The target was a DUF2845 domain-containing protein from Variovorax.

Target sequence: MNRLAPAFALLCLFFLDPLRAATLETRSYTVEITPMCGERVTDCEQFAYAGTHNRNGSRINLVGKPGQRPCPVGNAPCDPTGWQFYDGNATSYFVGQDGWLIVTQGKKTVLRERGNWRN

Starting nanobody (VHH) sequence: QVQLQESGGGLVQPGGSLRLSCAASGFTVSSATMSWVRQAPGEGREWVSSISSRLGATWYADSVKGRFTIARDNVKNTLYLLMDSLKSDDTAVYYCAKGRGFGSPTSYDYWGQGTQVTVSS

Modelled complex:
């Protein structure tokens, strides 16, 4: 495997531009989300998730897409928007634009943390 | 001073198309989550579509998916809603709304005055 292939390096820089990334910091995790489409794509369906556990440093890297969560009952407009990622074997990660990180294993929510987006 | 001004509404036949525009000033449209929200007569406000700040993700309510397209033009600082295959159920006042950037988009901090879309049967 050639780690210095110029075409791979140039392609990664164009598709995975760190200036287009956003970072969510929660109590337990630091999550970076990066679009995997070019800047002119207005309906990108492929996003990278890079998560780091804040205490033990363990890392996970996933690919996902725009998703939605159910809106709670209420009178105010609900914005259900976010990104949905799967690590296989019934574990899903939802990152909400409102700053929620929700991890579900099977049908059970195993993490629900509100964080702050770093810009 | 943040301001949002919608335009492009009107009367259209079922199956027709419209393009709504939302001219923004006082901020850059790519710096915040931008949304379209509609309100039909006698009903509450219904979220229609959003586009994320910076990341370029788009979202649609199930009732409009495949028919509506949200877009933005950073040069003109304008948000768009391209509406195709319009139905009578799409009749509403359409609002452009600015979120607070990333964070809590359920607390839109600025709204336009709205533009009326009427789909006559």
């Amino acid at each position: 495997m050639n780690r210095l292939a110029p075409a791979f390096a140039l392609l990664c820089l164009f598709f995975l531009d760190p200036l287009r990334a956003a970072t969510l910091e929660t109590r337990s995790y630091t999550v970076e989300i990066t679009p995997m489409c070019g800047e002119r794509v207005t309906d990108c369906e492929q996003f990278a998730y890079a998560g780091t556990h804040n205490r033990n440093g363990s890392r996970i890297n996933l690919v996902g897409k725009p998703g939605q969560r159910p809106c709670p009952v209420g009178n105010a407009p609900c914005d259900p928007t976010g990104w949905q990622f799967y690590d296989g074997n019934a574990t899903s990660y939802f990152v909400g634009q409102d700053g929620w990180l929700i991890v579900t294993q099977g049908k059970k929510t195993v993490l629900r943390e509100r964080g702050n987006w770093r810009n | 001073q943040v301001q949002l001004q919608e335009s492009g509404g009107g009367l259209v036949q079922p199956g027709g198309s419209l393009r709504l525009s939302c001219a923004a000033s006082g901020f850059t449209v790519s710096s915040a989550t931008m949304s379209w929200v509609r309100q039909a007569p006698g009903e509450g406000r219904e979220w229609v579509s959003s586009i994320s700040s910076r990341l370029g993700a788009t979202w649609y309510a199930d009732s409009v998916k495949g028919r509506f397209t949200i877009a933005r033009d950073n040069v003109k600082n304008t948000l768009y809603l391209l509406m195709d295959s319009l139905k009578s159920d799409d009749t509403a006042v359409y609002y452009c709304a600015k979120g607070r950037g990333f964070g809590s988009p359920t607390s839109y901090d600025y709204w336009g005055q709205g533009t009326q879309v009427t789909v006559s049967s």

All structures and binding changes were computed from predicted interfaces, and none was measured.

The first mutant carried L55A/F102Y. In the starting binder, L55 of CDR2 lay against target R20, A21, P35 and W83, and F102 of CDR3 against target A22, W83 and W117. Introduced together, the edits severely compromised the predicted affinity. The mutant could not be placed reliably on the target. Shortening the leucine probably removed nonpolar packing, and the added hydroxyl may have been unwelcome near the tryptophans, but the effects could not be separated.

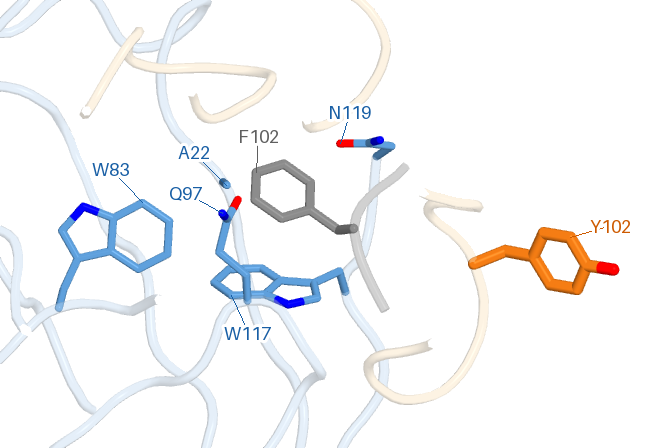
F102Y overlaid on the earlier pose near target A22, W83 and W117, with the old side chain gray, the new one orange and target residues blue. Only one of the repeated predictions is pictured each time, with dashes for its possible hydrogen bonds; the text goes by what most predictions agree on, which may be fewer bonds.

The next edit was S52T, at a CDR2 serine that grazed target W83 and Q97. The change was predicted to hurt binding badly. No dependable binding geometry emerged, and the serine's faint contacts did not explain why an added methyl group cost so much.

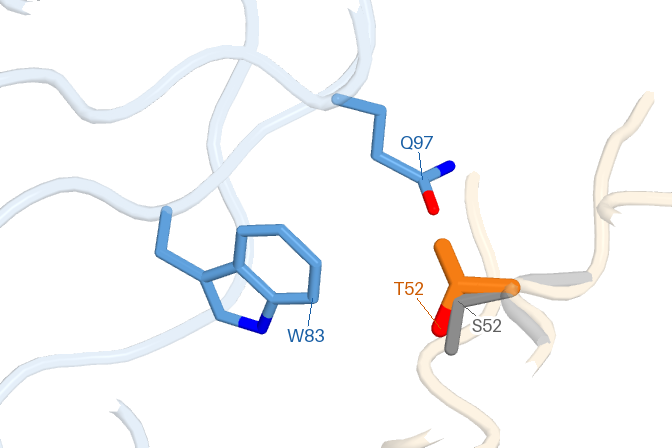
S52T overlaid on the earlier pose, beside target W83 and Q97.

W59H replaced a CDR2 tryptophan that rested on target P66, T81, G82, W83 and Q97 and hydrogen-bonded to the backbone of G67 and G82. In this model, the edit appeared to leave the binder far worse at binding the target. Its position became uncertain, plausibly because the smaller, more polar imidazole could not cover the strand surface spanned by the indole.

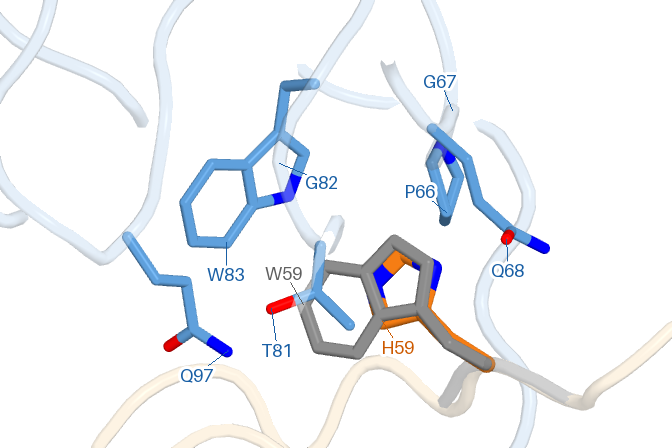
W59H overlaid on the earlier pose, among target P66, G67, T81, G82 and W83.

G56A added a methyl group to a CDR2 glycine that only brushed target T42, D43 and C44. With G56A in place, the target was predicted to be engaged better than by the starting binder. A56 packed against target T42 and formed a backbone-to-backbone hydrogen bond with C44. Nearby, binder R54 gained a hydrogen bond to the target A21 backbone, while binder T58 and W59 met target D43 and G67, respectively. Alanine, being less flexible than glycine, may have steadied CDR2 against the target loop. This mutant became the parent sequence, the basis for further edits and comparisons.

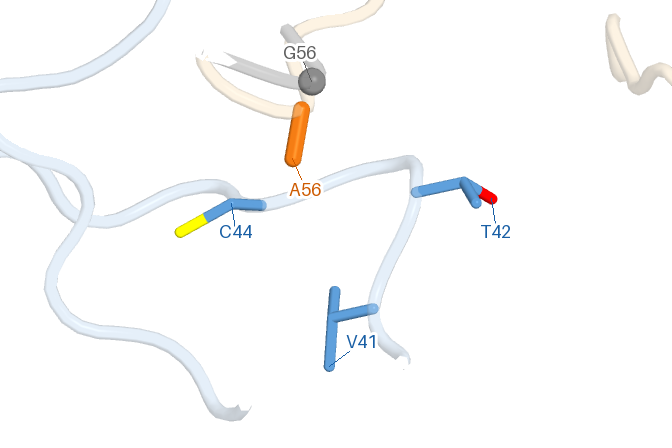
G56A beside target V41, T42 and C44.

G99R, at a CDR3 glycine with no persistent target contact, was evaluated next, and the result was a far looser predicted binder than the parent sequence. The model found no convincing arrangement of the complex. Arginine may have been too bulky here, or the loop may have needed a backbone shape that glycine adopts more easily.

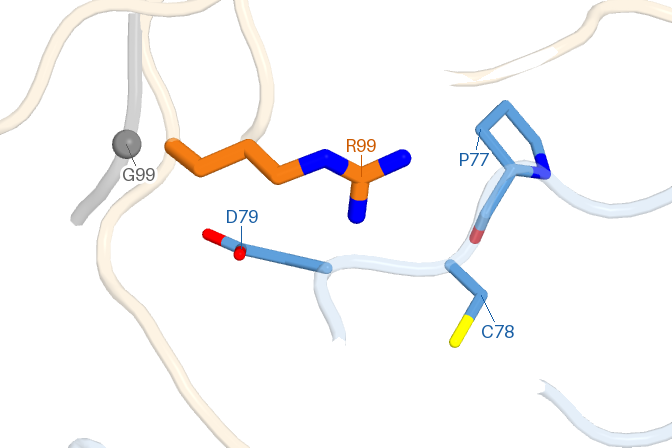
G99R overlaid on the earlier pose, near target P77, C78 and D79.

G99R/F102L combined that edit with replacement of the binder phenylalanine lying against target A22, W83 and W117. Introduced into the parent sequence, the pair gave a greatly reduced computed affinity. Again the binder had no well-defined placement. Because G99R alone had done the same, this mutant revealed little about F102L.

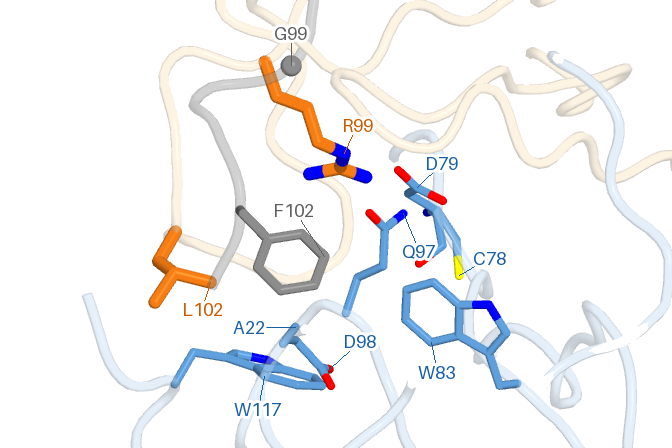
G99R/F102L overlaid on the earlier pose, with target A22, D79, W83 and W117.

S31N/G99R paired the arginine with an edit in CDR1, where S31, like G99, made no lasting contact with the target. The change hurt predicted binding severely. No trustworthy interface was obtained, most likely because of the arginine, for which N31 evidently did not compensate.

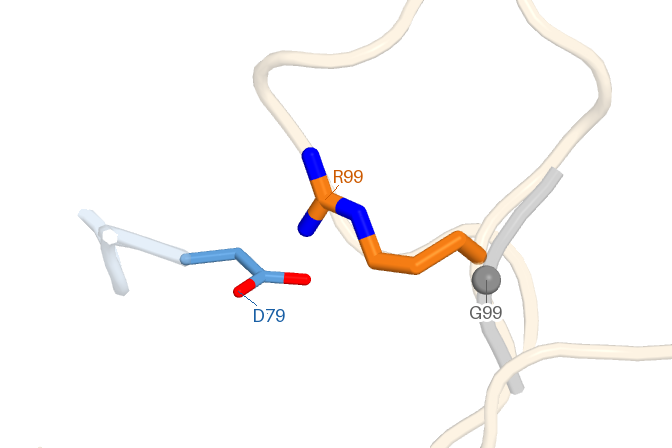
G99R from S31N/G99R, overlaid on the earlier pose near target D79.

T58F/F102L altered the CDR2 threonine resting on target D43 and the CDR3 phenylalanine touching target A22, W83 and W117. In this model, the pair appeared to leave the binder worse at binding the target. F58 reached target T42 as well as D43, but L102 kept only W117. Binder L55 gained target F47, whereas binder A57 lost target W83 and the binder Y60 backbone lost its hydrogen bond to target Q68. These scattered changes suggested a shift in how the binder sat, attributable to neither edit alone.

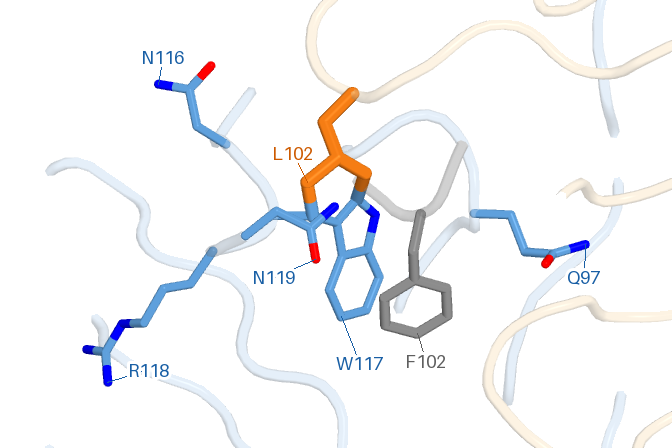
F102L from T58F/F102L near target Q97, W117 and N119, with the old binder overlaid on the new pose.

S104P changed a CDR3 serine in glancing contact with target Q97 and D98. With proline in place, modelled engagement of the target was poorer than for the parent sequence. P104 skimmed target D98 and R114, and binder P105 and L55 gained packing against target D98 and F47, respectively. However, binder R54 lost its hydrogen bond to the target A21 backbone. Consecutive prolines may have stiffened CDR3 in a way that disturbed the fit elsewhere.

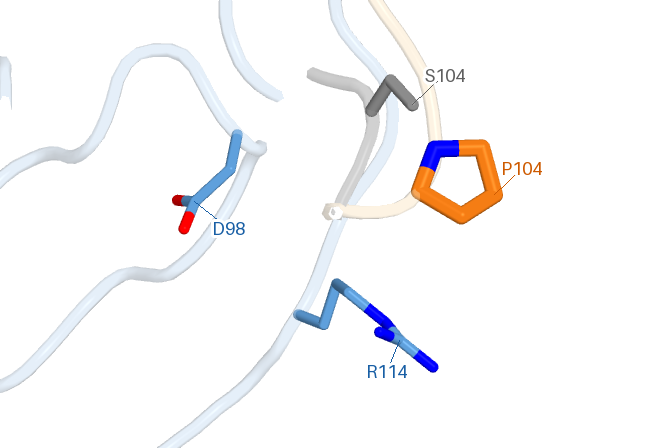
S104P near target D98 and R114, with the old binder overlaid on the new pose.

L55Q/A56F changed adjacent CDR2 residues. L55 sat among target R20, A21, A22, I33, P35 and W83, while A56 touched target T42 and shared a backbone hydrogen bond with C44. On evaluation, the mutant was predicted to bind far more loosely than the parent sequence. Its contacts could not be assigned with confidence. A polar amide in a largely nonpolar patch, a bulky ring where the backbones approached closely, or both could have been responsible.

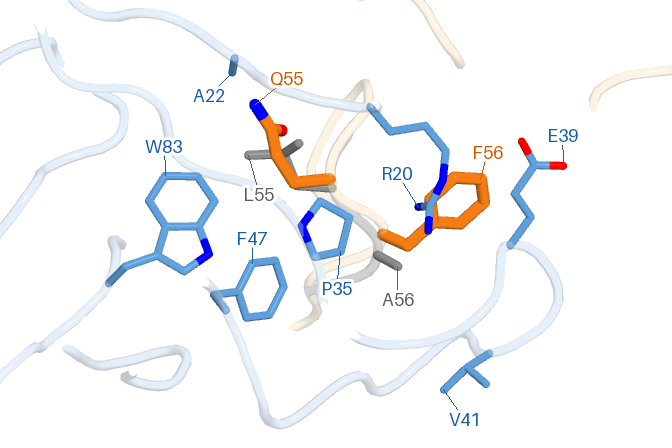
L55Q/A56F with target R20, P35, V41, F47 and W83.

A56G/Y108F restored the glycine facing target T42 and C44 and removed the hydroxyl from a CDR3 tyrosine lying on target P77. Introduced into the binder, these edits sharply lowered the expected affinity. No reliable complex was predicted. Undoing G56A presumably contributed, but the starting binder had adopted a defined pose with glycine there and differed from this mutant only at position 108, suggesting that the hydroxyl mattered too.

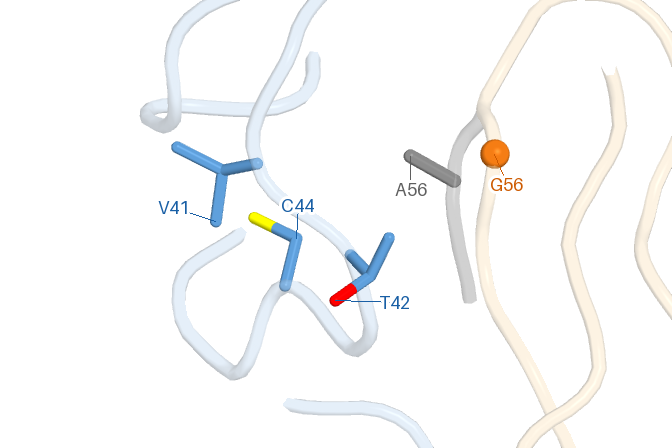
A56G from A56G/Y108F, beside target V41, T42 and C44.

T58I/S107G replaced the CDR2 threonine against target D43 and a CDR3 serine that scarcely reached target P77. The change helped predicted binding greatly. I58 still lay against target D43, and G107 made no consistent contact, so the contacts did not account for the gain. Isoleucine may have offered more packing surface while keeping threonine's branched shape, or glycine may have relaxed CDR3. Both edits were carried forward in the new parent sequence.

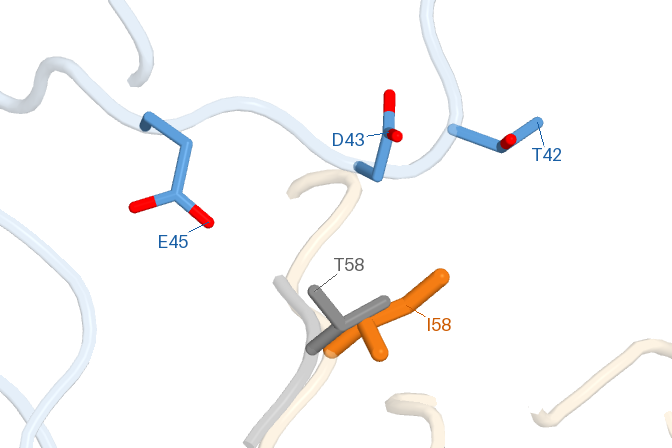
T58I from T58I/S107G, beside target T42, D43 and E45.

S52I returned to the CDR2 serine, which now lightly touched only target Q97. In this model, the edit appeared to leave the binder about as good at binding the target as before. I52 packed against target W83 and Q97, but binder L55 lost target I33 and P35, and binder A57 lost target W83, so gains and losses may have cancelled. Tolerance of isoleucine, albeit in a different parent sequence, argued against bulk or branching alone as the explanation for S52T. The edit was not kept.

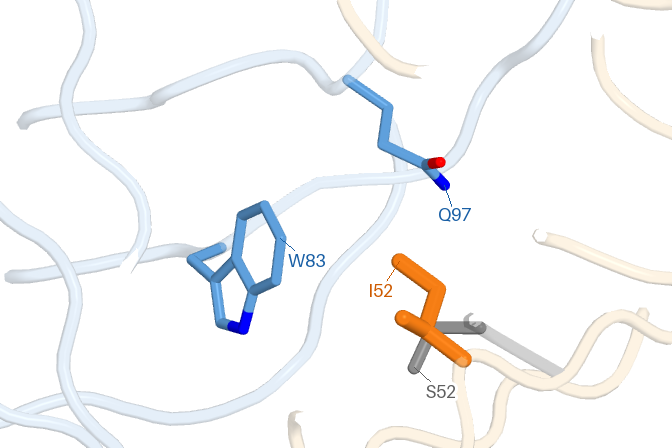
S52I beside target W83 and Q97.

F102L was then made alone, at a binder ring that contacted target A22, W83, Q97 and W117. With leucine in place, the target was predicted to be engaged about as well as by the parent sequence. L102 lost target A22 but retained the other partners, suggesting that a sizeable nonpolar side chain sufficed without being aromatic. The parent sequence kept F102.

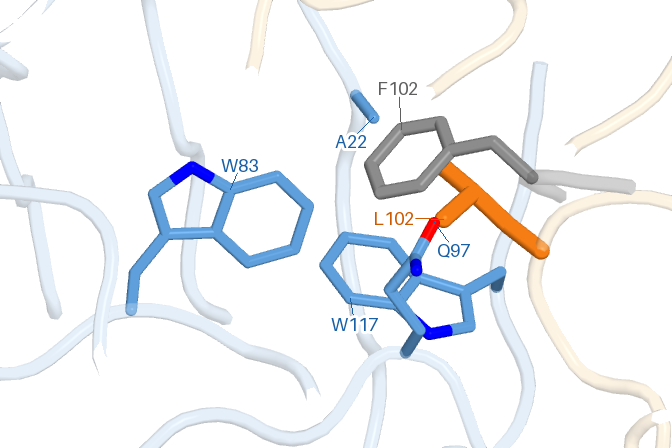
F102L among target A22, W83, Q97 and W117.

S52N, at the same serine on the edge of target Q97, was evaluated next, and the result was a tighter predicted binder than the parent sequence. N52 formed a hydrogen bond to target Q97, while binder L55 gave up only its contact with target I33. The amide probably had the reach and polarity to pair with the glutamine while leaving most neighboring packing intact. S52N joined the parent sequence.

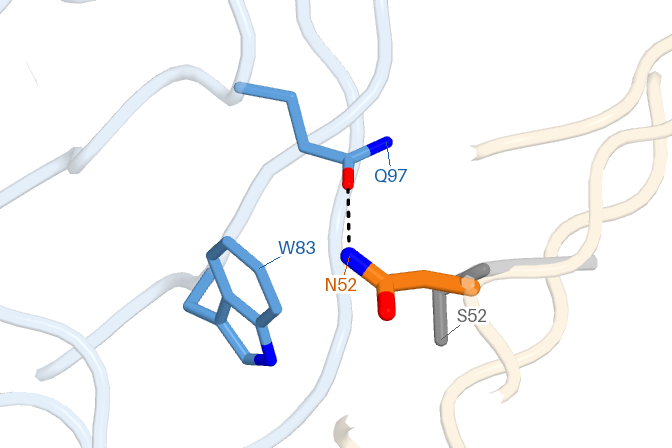
S52N beside target W83 and Q97.

W59H was retested in this background, where the tryptophan covered target P66, G67, T81, G82, W83 and Q97 and hydrogen-bonded to the G67 and G82 backbone. Introduced here, it gave a heavily compromised computed affinity. H59 still touched target P66, G67 and T81 and bonded to the G82 backbone, but lost the bond to G67 and the packing on G82, W83 and Q97. The gains made elsewhere apparently could not replace the breadth of the indole, and W59 was retained.

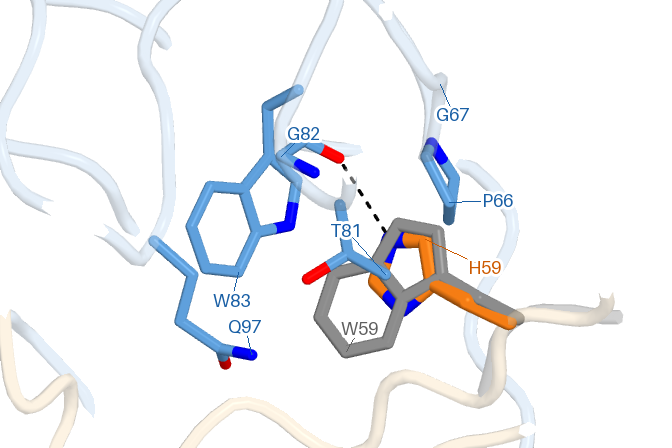
W59H among target P66, G67, T81, G82, W83 and Q97.

I58E replaced the CDR2 isoleucine that leaned on target D43. The change was predicted to hurt binding severely. The binder no longer settled into a credible orientation, possibly because the new carboxylate was repelled by the target aspartate, a problem that threonine, phenylalanine and isoleucine would not have had.

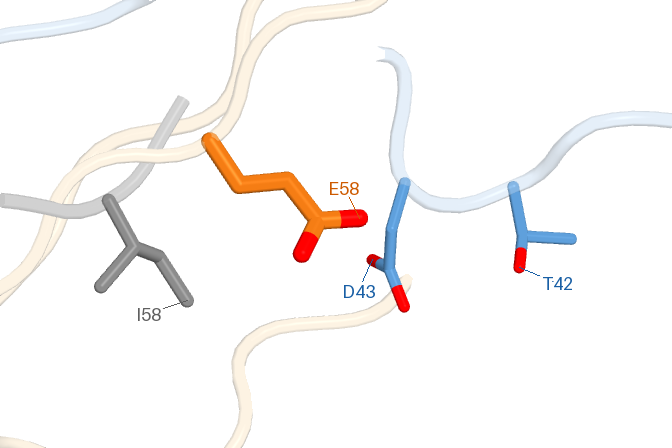
I58E beside target T42 and D43.

The best design overall carried S52N/G56A/T58I/S107G. It had a confidently modelled interface and was predicted to bind far better than the starting nanobody.

Final sequence: QVQLQESGGGLVQPGGSLRLSCAASGFTVSSATMSWVRQAPGEGREWVSSINSRLAAIWYADSVKGRFTIARDNVKNTLYLLMDSLKSDDTAVYYCAKGRGFGSPTGYDYWGQGTQVTVSS

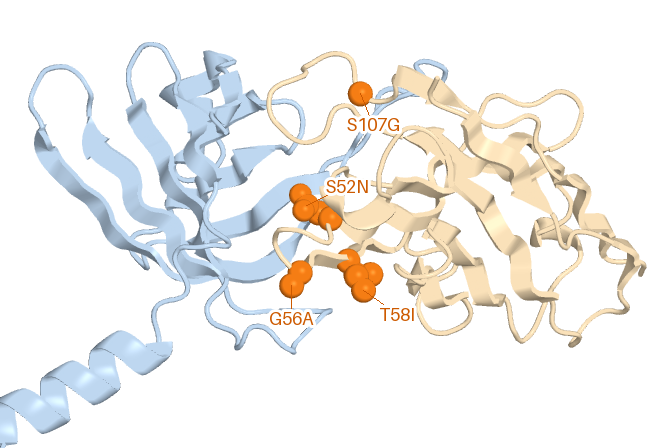
The whole final complex, with the target pale blue, the binder pale orange and the side chains that differ from the start as orange spheres.

Taken together, the predictions favored an interface carried mainly by CDR2 around target W83 and Q97. They preferred tryptophan at binder position 59, for broad packing and hydrogen bonds to the target backbone, and asparagine at 52, which joined binder T33 in bonding to target Q97. Alanine suited position 56, close to the target backbone at C44. Leucine at 55, on the patch around target P35 and W83, and isoleucine at 58 together with glycine at 107 were also favored, although those preferences rested largely on paired edits.

In CDR3, position 102 accepted either phenylalanine or leucine against target W83 and W117. Binder Y108 lay along target P77, C78 and D79 in the final model and hydrogen-bonded to the C78 backbone, supporting a tyrosine there. Binder R54 bonded to target R20, A21 and N119, and framework W47, Y60 and W111 met the target surface formed by Q68, P77, P80 and T81, but these binder positions were never varied.

The predictions disfavored histidine at binder position 59, a negative charge at 58, arginine in place of G99, threonine at 52 and, less strongly, proline at 104. Paired edits also suggested avoiding a small or polar residue at 55 and a bulky ring at 56 or 58.